Q: The target is a putative pre-16S rRNA nuclease from Actinomycetota: MQRGRRLAFDFGDVRIGVAVCDPDGILASPLITLKTSDRNLLHSLQSLLSEYEPIAIYIGKPSNMDGSAGSAVDKAEGFRHLMATITDAPISFIDERMSTVSAARSMRESGVSAKDAKSRIDQAAAVAILEFALAIEKNQR

The starting binder is a nanobody: QLQLVESGGGLVQAGGSMRLSCAASRNSGIFSMGWHRQAPGKQRELVAKIADDKTYYADSVKGRFTISRDNTKNTVYLQMNSLKVEDTAVYYCAADIIGGDRDYWGQGTQVTVSS

Predicted starting complex, target first:
Amino acid sequence: MQRGRRLAFDFGDVRIGVAVCDPDGILASPLITLKTSDRNLLHSLQSLLSEYEPIAIYIGKPSNMDGSAGSAVDKAEGFRHLMATITDAPISFIDERMSTVSAARSMRESGVSAKDAKSRIDQAAAVAILEFALAIEKNQR
Amino acid sequence: QLQLVESGGGLVQAGGSMRLSCAASRNSGIFSMGWHRQAPGKQRELVAKIADDKTYYADSVKGRFTISRDNTKNTVYLQMNSLKVEDTAVYYCAADIIGGDRDYWGQGTQVTVSS
């Protein structure tokens, strides 16, 4: 695997969960949750990119099976286009139907109380996206 | 600027236990810390790593080794139980810094497991 950090984003209508890995791609850790409608969102994303200098970016793509896929997919594409304006790092979608994001989210929640903030759930989903992406990278090498 | 100092190595009999410590000279935005080992004639391998509440273990040490972190002392520990002769190596502490472009390494500490 190429050495360098990766970022993953669990993009949603209200919140964006963010995860990051170590430079060797061994541990994916929760990082932060951003508010999707924050007027300072672009600045926050630029700060993350400057601080972590990722070599690749992964964005969870909403499932087509939930009946809201058209609108959610369009918004996720908009987020990808926004990110492309502020980084040259490759940006890839991770299809949630082709990964264990939903199962990992449920399993992460069993280790986290039901009273925990929604931001921790979103970050756990971002970690699952990144773990899946890192597993794909390892298998291609 | 970051310095890592390992301690706790030495000689131990197979089946025994040993605890390694790695003290970081500063809390300098460390993202992850871990332990690598290098046996004679072998490549250096990752043994265990910790970042926040996430841990990693190499398959060869799962269930026997435990990594932990004490942020009040900027120290990471490797508890090694049920030691085998195959665990004989120089053990190196490593850390990565947010915004840094390289890992920081300690000097290494010898662990020798005798049968």

Where do they meet?

A: All structures and binding effects here are computed, not measured. The site centres on target residues 20–30, where the binder's Phe31 and Tyr56 make nonpolar contacts and its Lys49 pairs with target Asp22 and Asp24. Binder Lys54, Asp96 and Asp103 form salt bridges with target Glu131, Arg5 and Arg3, respectively.

Q: If we introduce the binder mutations Phe31→Pro and Lys54→Gly, should we expect improvement?

A: No, expect a large decline. CDR1's Phe31 lies against target Arg5, Val20, Cys21, Asp22 and Ser29, while CDR2's Lys54 pairs with target Glu131. This candidate cannot be placed reliably, and losing either the ring or the charge could be responsible.

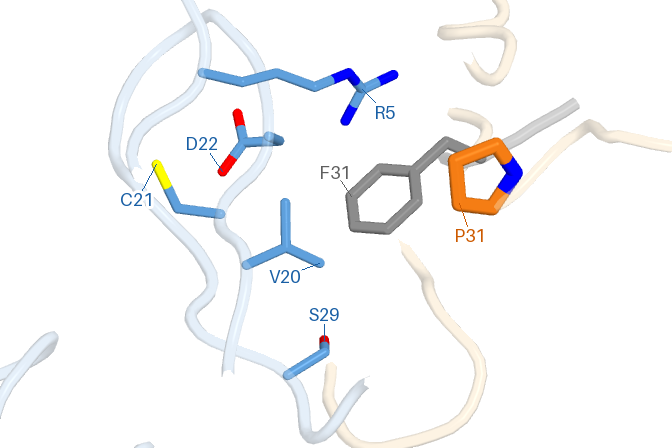
Phe31→Pro near target Arg5, Val20, Cys21, Asp22 and Ser29, with the old side chain gray, the new orange and target residues blue. Here and below, any dashes link polar atoms that lie close in one sampled model; the text counts only contacts that most of the models share.

Q: Is binding lower or higher after Thr55→Asn?

A: Lower, by prediction. Thr55 in CDR2 only grazes target Leu27, and the candidate's placement is uncertain, so contacts don't explain the decline.

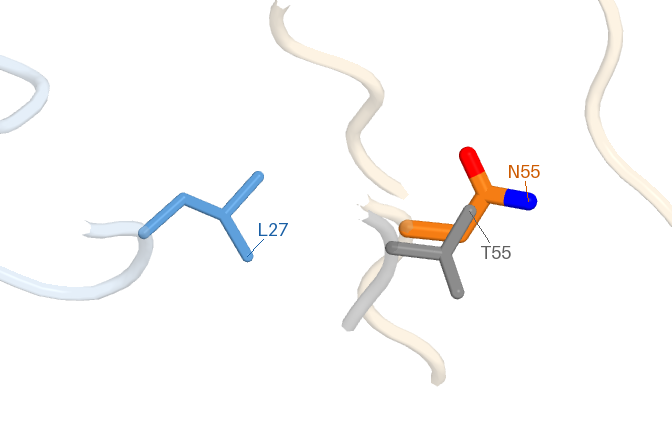
Thr55→Asn beside target Leu27.

Q: Judge Lys54→Arg with Thr55→Val: does binding drop?

A: No, predicted binding climbs, and this becomes the baseline. Arg54 keeps the salt bridge to target Glu131 and adds a hydrogen bond to the backbone of target Ala28. Val55, like threonine, just brushes target Leu27. Arginine's broad charged group can serve two partners, though neither mutation is tested alone.

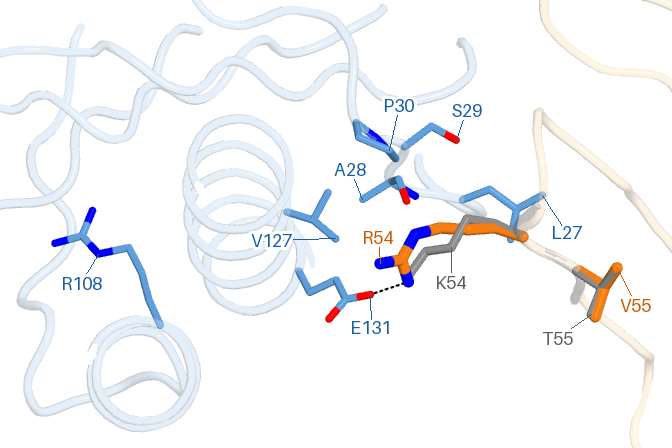
Lys54→Arg and Thr55→Val near target Leu27, Ala28, Val127 and Glu131.

Q: True or false: Phe31→Tyr with Gly99→Leu weakens binding.

A: True, it is predicted to be far weaker, with no dependable arrangement. Tyrosine adds a hydroxyl to a closely packed ring, while leucine adds bulk to CDR3 where glycine skims target Glu51. Either might crowd the interface.

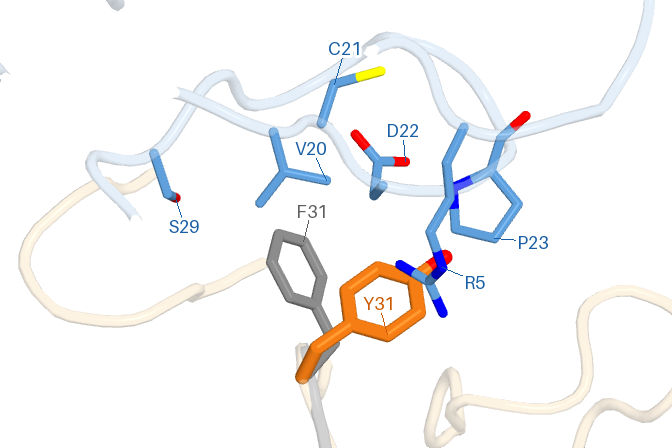
Phe31→Tyr, overlaid on the baseline pose, near target Val20, Cys21, Asp22 and Ser29.

Q: Should we expect Ile97→Leu to help?

A: No, expect a steep decline. Ile97 has little contact with target Arg5 in the baseline, and leucine's contacts are uncertain. Isoleucine's branching near the backbone may help shape CDR3.

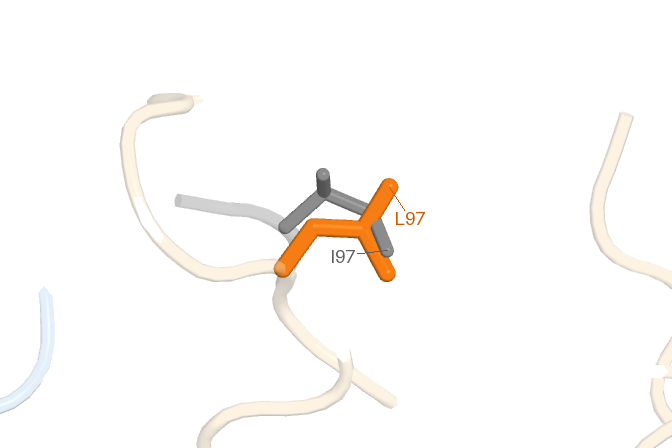
Ile97→Leu, with no target residue close enough to draw.

Q: Does Asp103→Glu leave binding lower or higher?

A: Much lower, as modelled. This CDR3 residue loses its salt bridge to target Arg3 yet stays near the negative target Asp24, so the longer acid seems to keep the repulsion without the attraction. New contacts from binder Gly100 to target Arg5 and binder Asp101 to target Pro23 don't compensate.

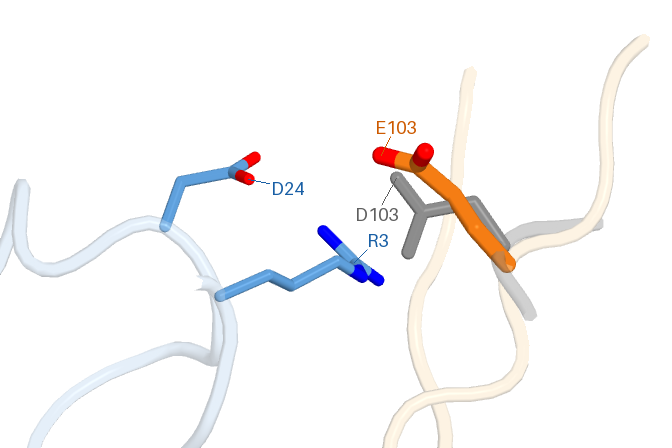
Asp103→Glu with target Arg3 and Asp24.

Q: Take Ser32→Arg with Gly99→Ala: does binding drop?

A: Yes, predicted binding drops sharply. CDR1's Ser32 and CDR3's Gly99 lightly touch target Asp22 and Glu51, respectively. No trustworthy pose emerges; arginine may be too bulky, or alanine may restrict the loop.

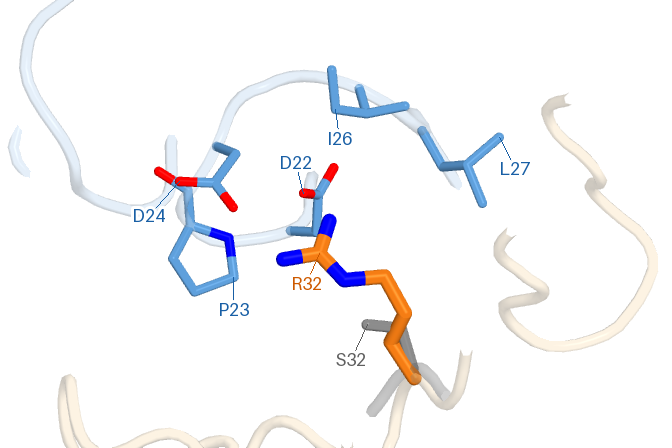
Ser32→Arg, overlaid on the baseline pose, near target Asp22, Pro23 and Asp24.

Q: True or false: Asp96→Glu makes a weaker binder.

A: True, far weaker by prediction. Asp96 in CDR3 pairs with target Arg5 and rests against target Pro23. Glutamate's placement is unresolved, but it keeps the charge, suggesting that length matters.

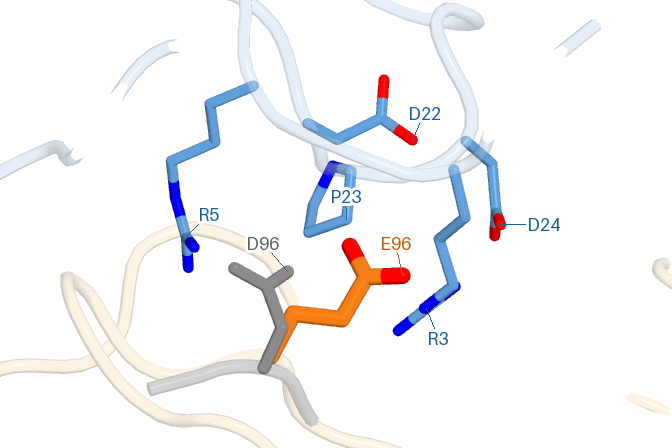
Asp96→Glu near target Arg3, Arg5 and Pro23.

Q: Would Ile98→Leu improve the binder?

A: No, expect a large decline. CDR3's Ile98 nestles against target Glu51 and Tyr52. Leucine is similarly hydrophobic but yields no convincing pose, so the fit probably depends on shape.

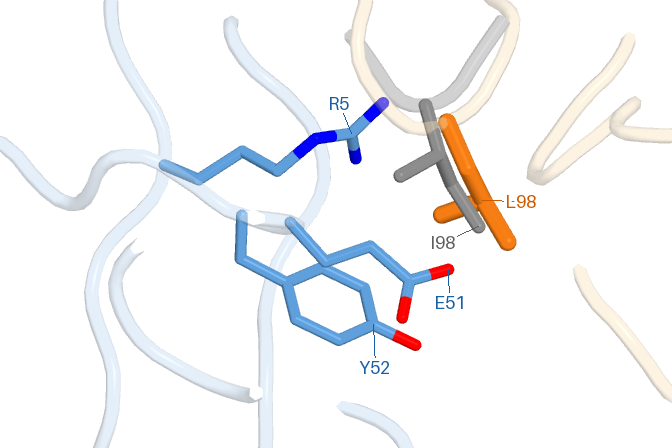
Ile98→Leu with target Arg5, Glu51 and Tyr52.

Q: Is binding lower or higher with Asp101→Asn?

A: Higher in the prediction, and it joins the baseline. Asp101 hardly reaches target Arg3, whereas Asn101 hydrogen-bonds to it through its own backbone. The binder's Gly99 and Gly100 also gain backbone hydrogen bonds, to target Glu51 and Arg5 respectively. Removing the charge may let CDR3 settle differently.

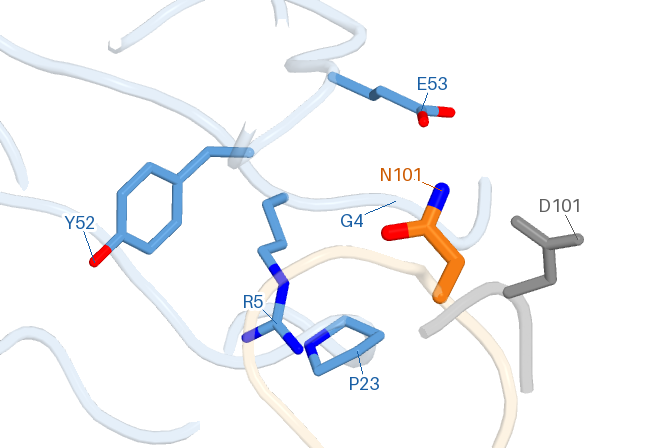
Asp101→Asn, with the old binder overlaid on the new pose, near target Arg5, Pro23 and Tyr52.

Q: Judge Tyr56→Phe: does binding fall?

A: No, computed binding holds about steady, and the baseline keeps tyrosine. Both rings cover target Ile26 and Leu27 from CDR2, so the hydroxyl appears dispensable.

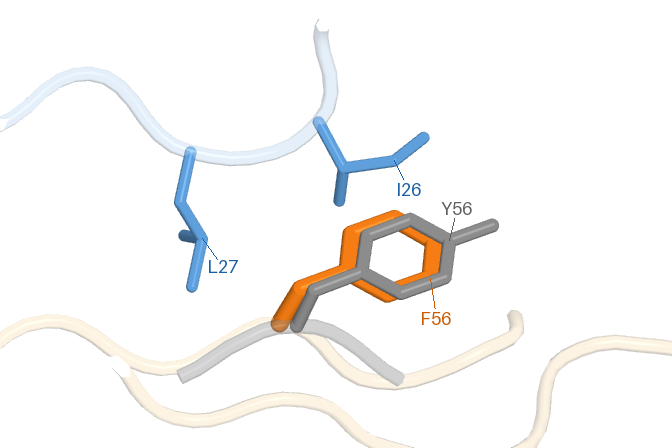
Tyr56→Phe with target Ile26 and Leu27.

Q: True or false: Gly100→Ser weakens binding.

A: False, it is predicted to strengthen binding, and this candidate becomes the baseline. Both residues make the same backbone hydrogen bond to target Arg5, so contacts don't explain the gain. Serine, being less flexible, might steady CDR3.

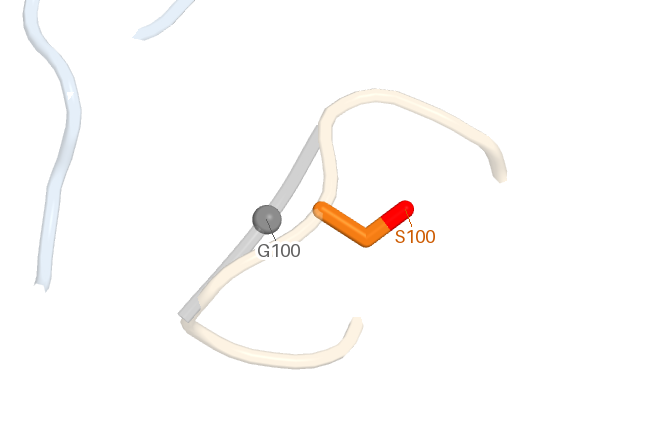
Gly100→Ser, with no target residue near enough to show.

Q: If we introduce Ile50→Trp and Asn101→Trp, should we expect improvement?

A: No, expect a severe decline. Ile50 in CDR2 only skirts target Leu27, while Asn101's backbone bonds to target Arg3. The candidate's position is unclear, and either large ring could disturb its loop.

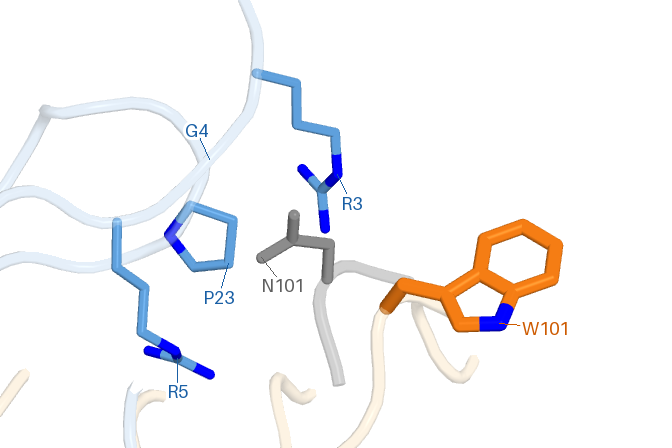
Asn101→Trp, overlaid on the baseline pose, near target Arg3, Gly4, Arg5 and Pro23.

Q: Lower or higher after Asp96→Ser?

A: Predicted binding is far lower, with no reliable pose. Neutral serine cannot replace the salt bridge to target Arg5. Since glutamate also fares badly, this position seems to need both aspartate's charge and its short reach.

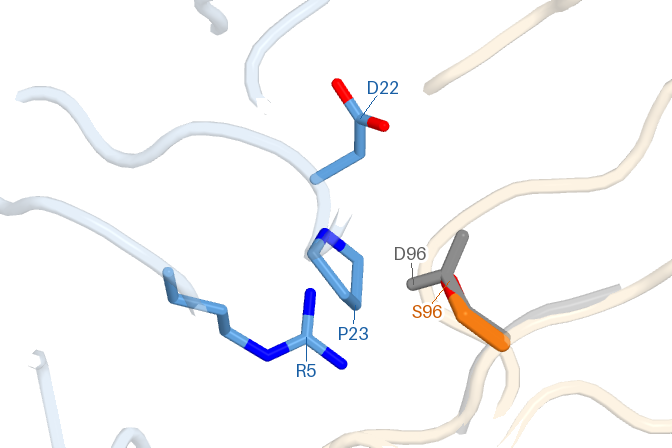
Asp96→Ser with target Arg5, Asp22 and Pro23.

Q: Consider Tyr56→Gly with Arg102→Tyr: does binding drop?

A: Yes, modelled binding drops steeply. Glycine gives up most of the packing against target Ile26 and Leu27, while CDR3's residue 102 has only marginal contact with target Arg3 either way. The missing ring is a plausible cause, but the two effects aren't separated.

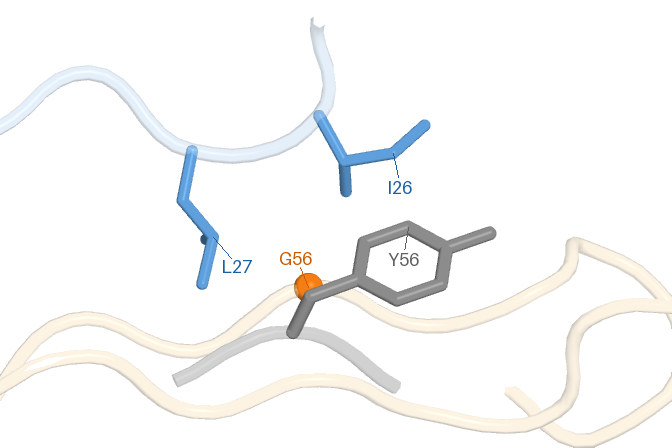
Tyr56→Gly with target Ile26 and Leu27.

Q: Which candidate ranks best overall?

A: The one carrying Lys54→Arg, Thr55→Val, Gly100→Ser and Asp101→Asn, predicted to bind far better than the start: QLQLVESGGGLVQAGGSMRLSCAASRNSGIFSMGWHRQAPGKQRELVAKIADDRVYYADSVKGRFTISRDNTKNTVYLQMNSLKVEDTAVYYCAADIIGSNRDYWGQGTQVTVSS

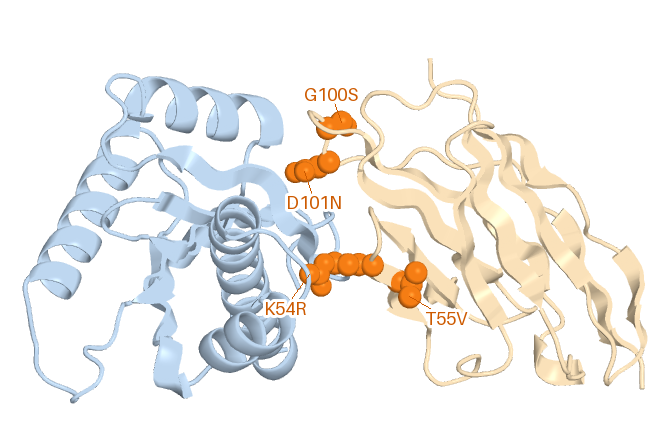
The final complex, with the target pale blue, the binder pale orange and side chains that differ from the start as orange spheres.

Q: What does this target want from a binder?

A: The predictions favor well-fitted hydrophobic side chains: binder Phe31 against target Val20 and Cys21, Ile98 against target Glu51 and Tyr52, and tyrosine or phenylalanine at 56 over target Ile26 and Leu27, alongside binder Leu46 and Ala51.

They also favor precisely placed charges: binder Lys49 for target Asp22 and Asp24, Arg54 for target Glu131, and short acids at 96 and 103 for target Arg5 and Arg3. CDR3 does best with small, neutral Ser100 and Asn101, within a stretch that hydrogen-bonds through its backbone.

In the binder, they disfavor lengthening either acid, serine at 96, asparagine at 55 and leucine at 97 or 98. Removing the interface rings or adding bulk at 31, 32, 50, 99 or 101 also looks risky, though that evidence comes only from paired mutations.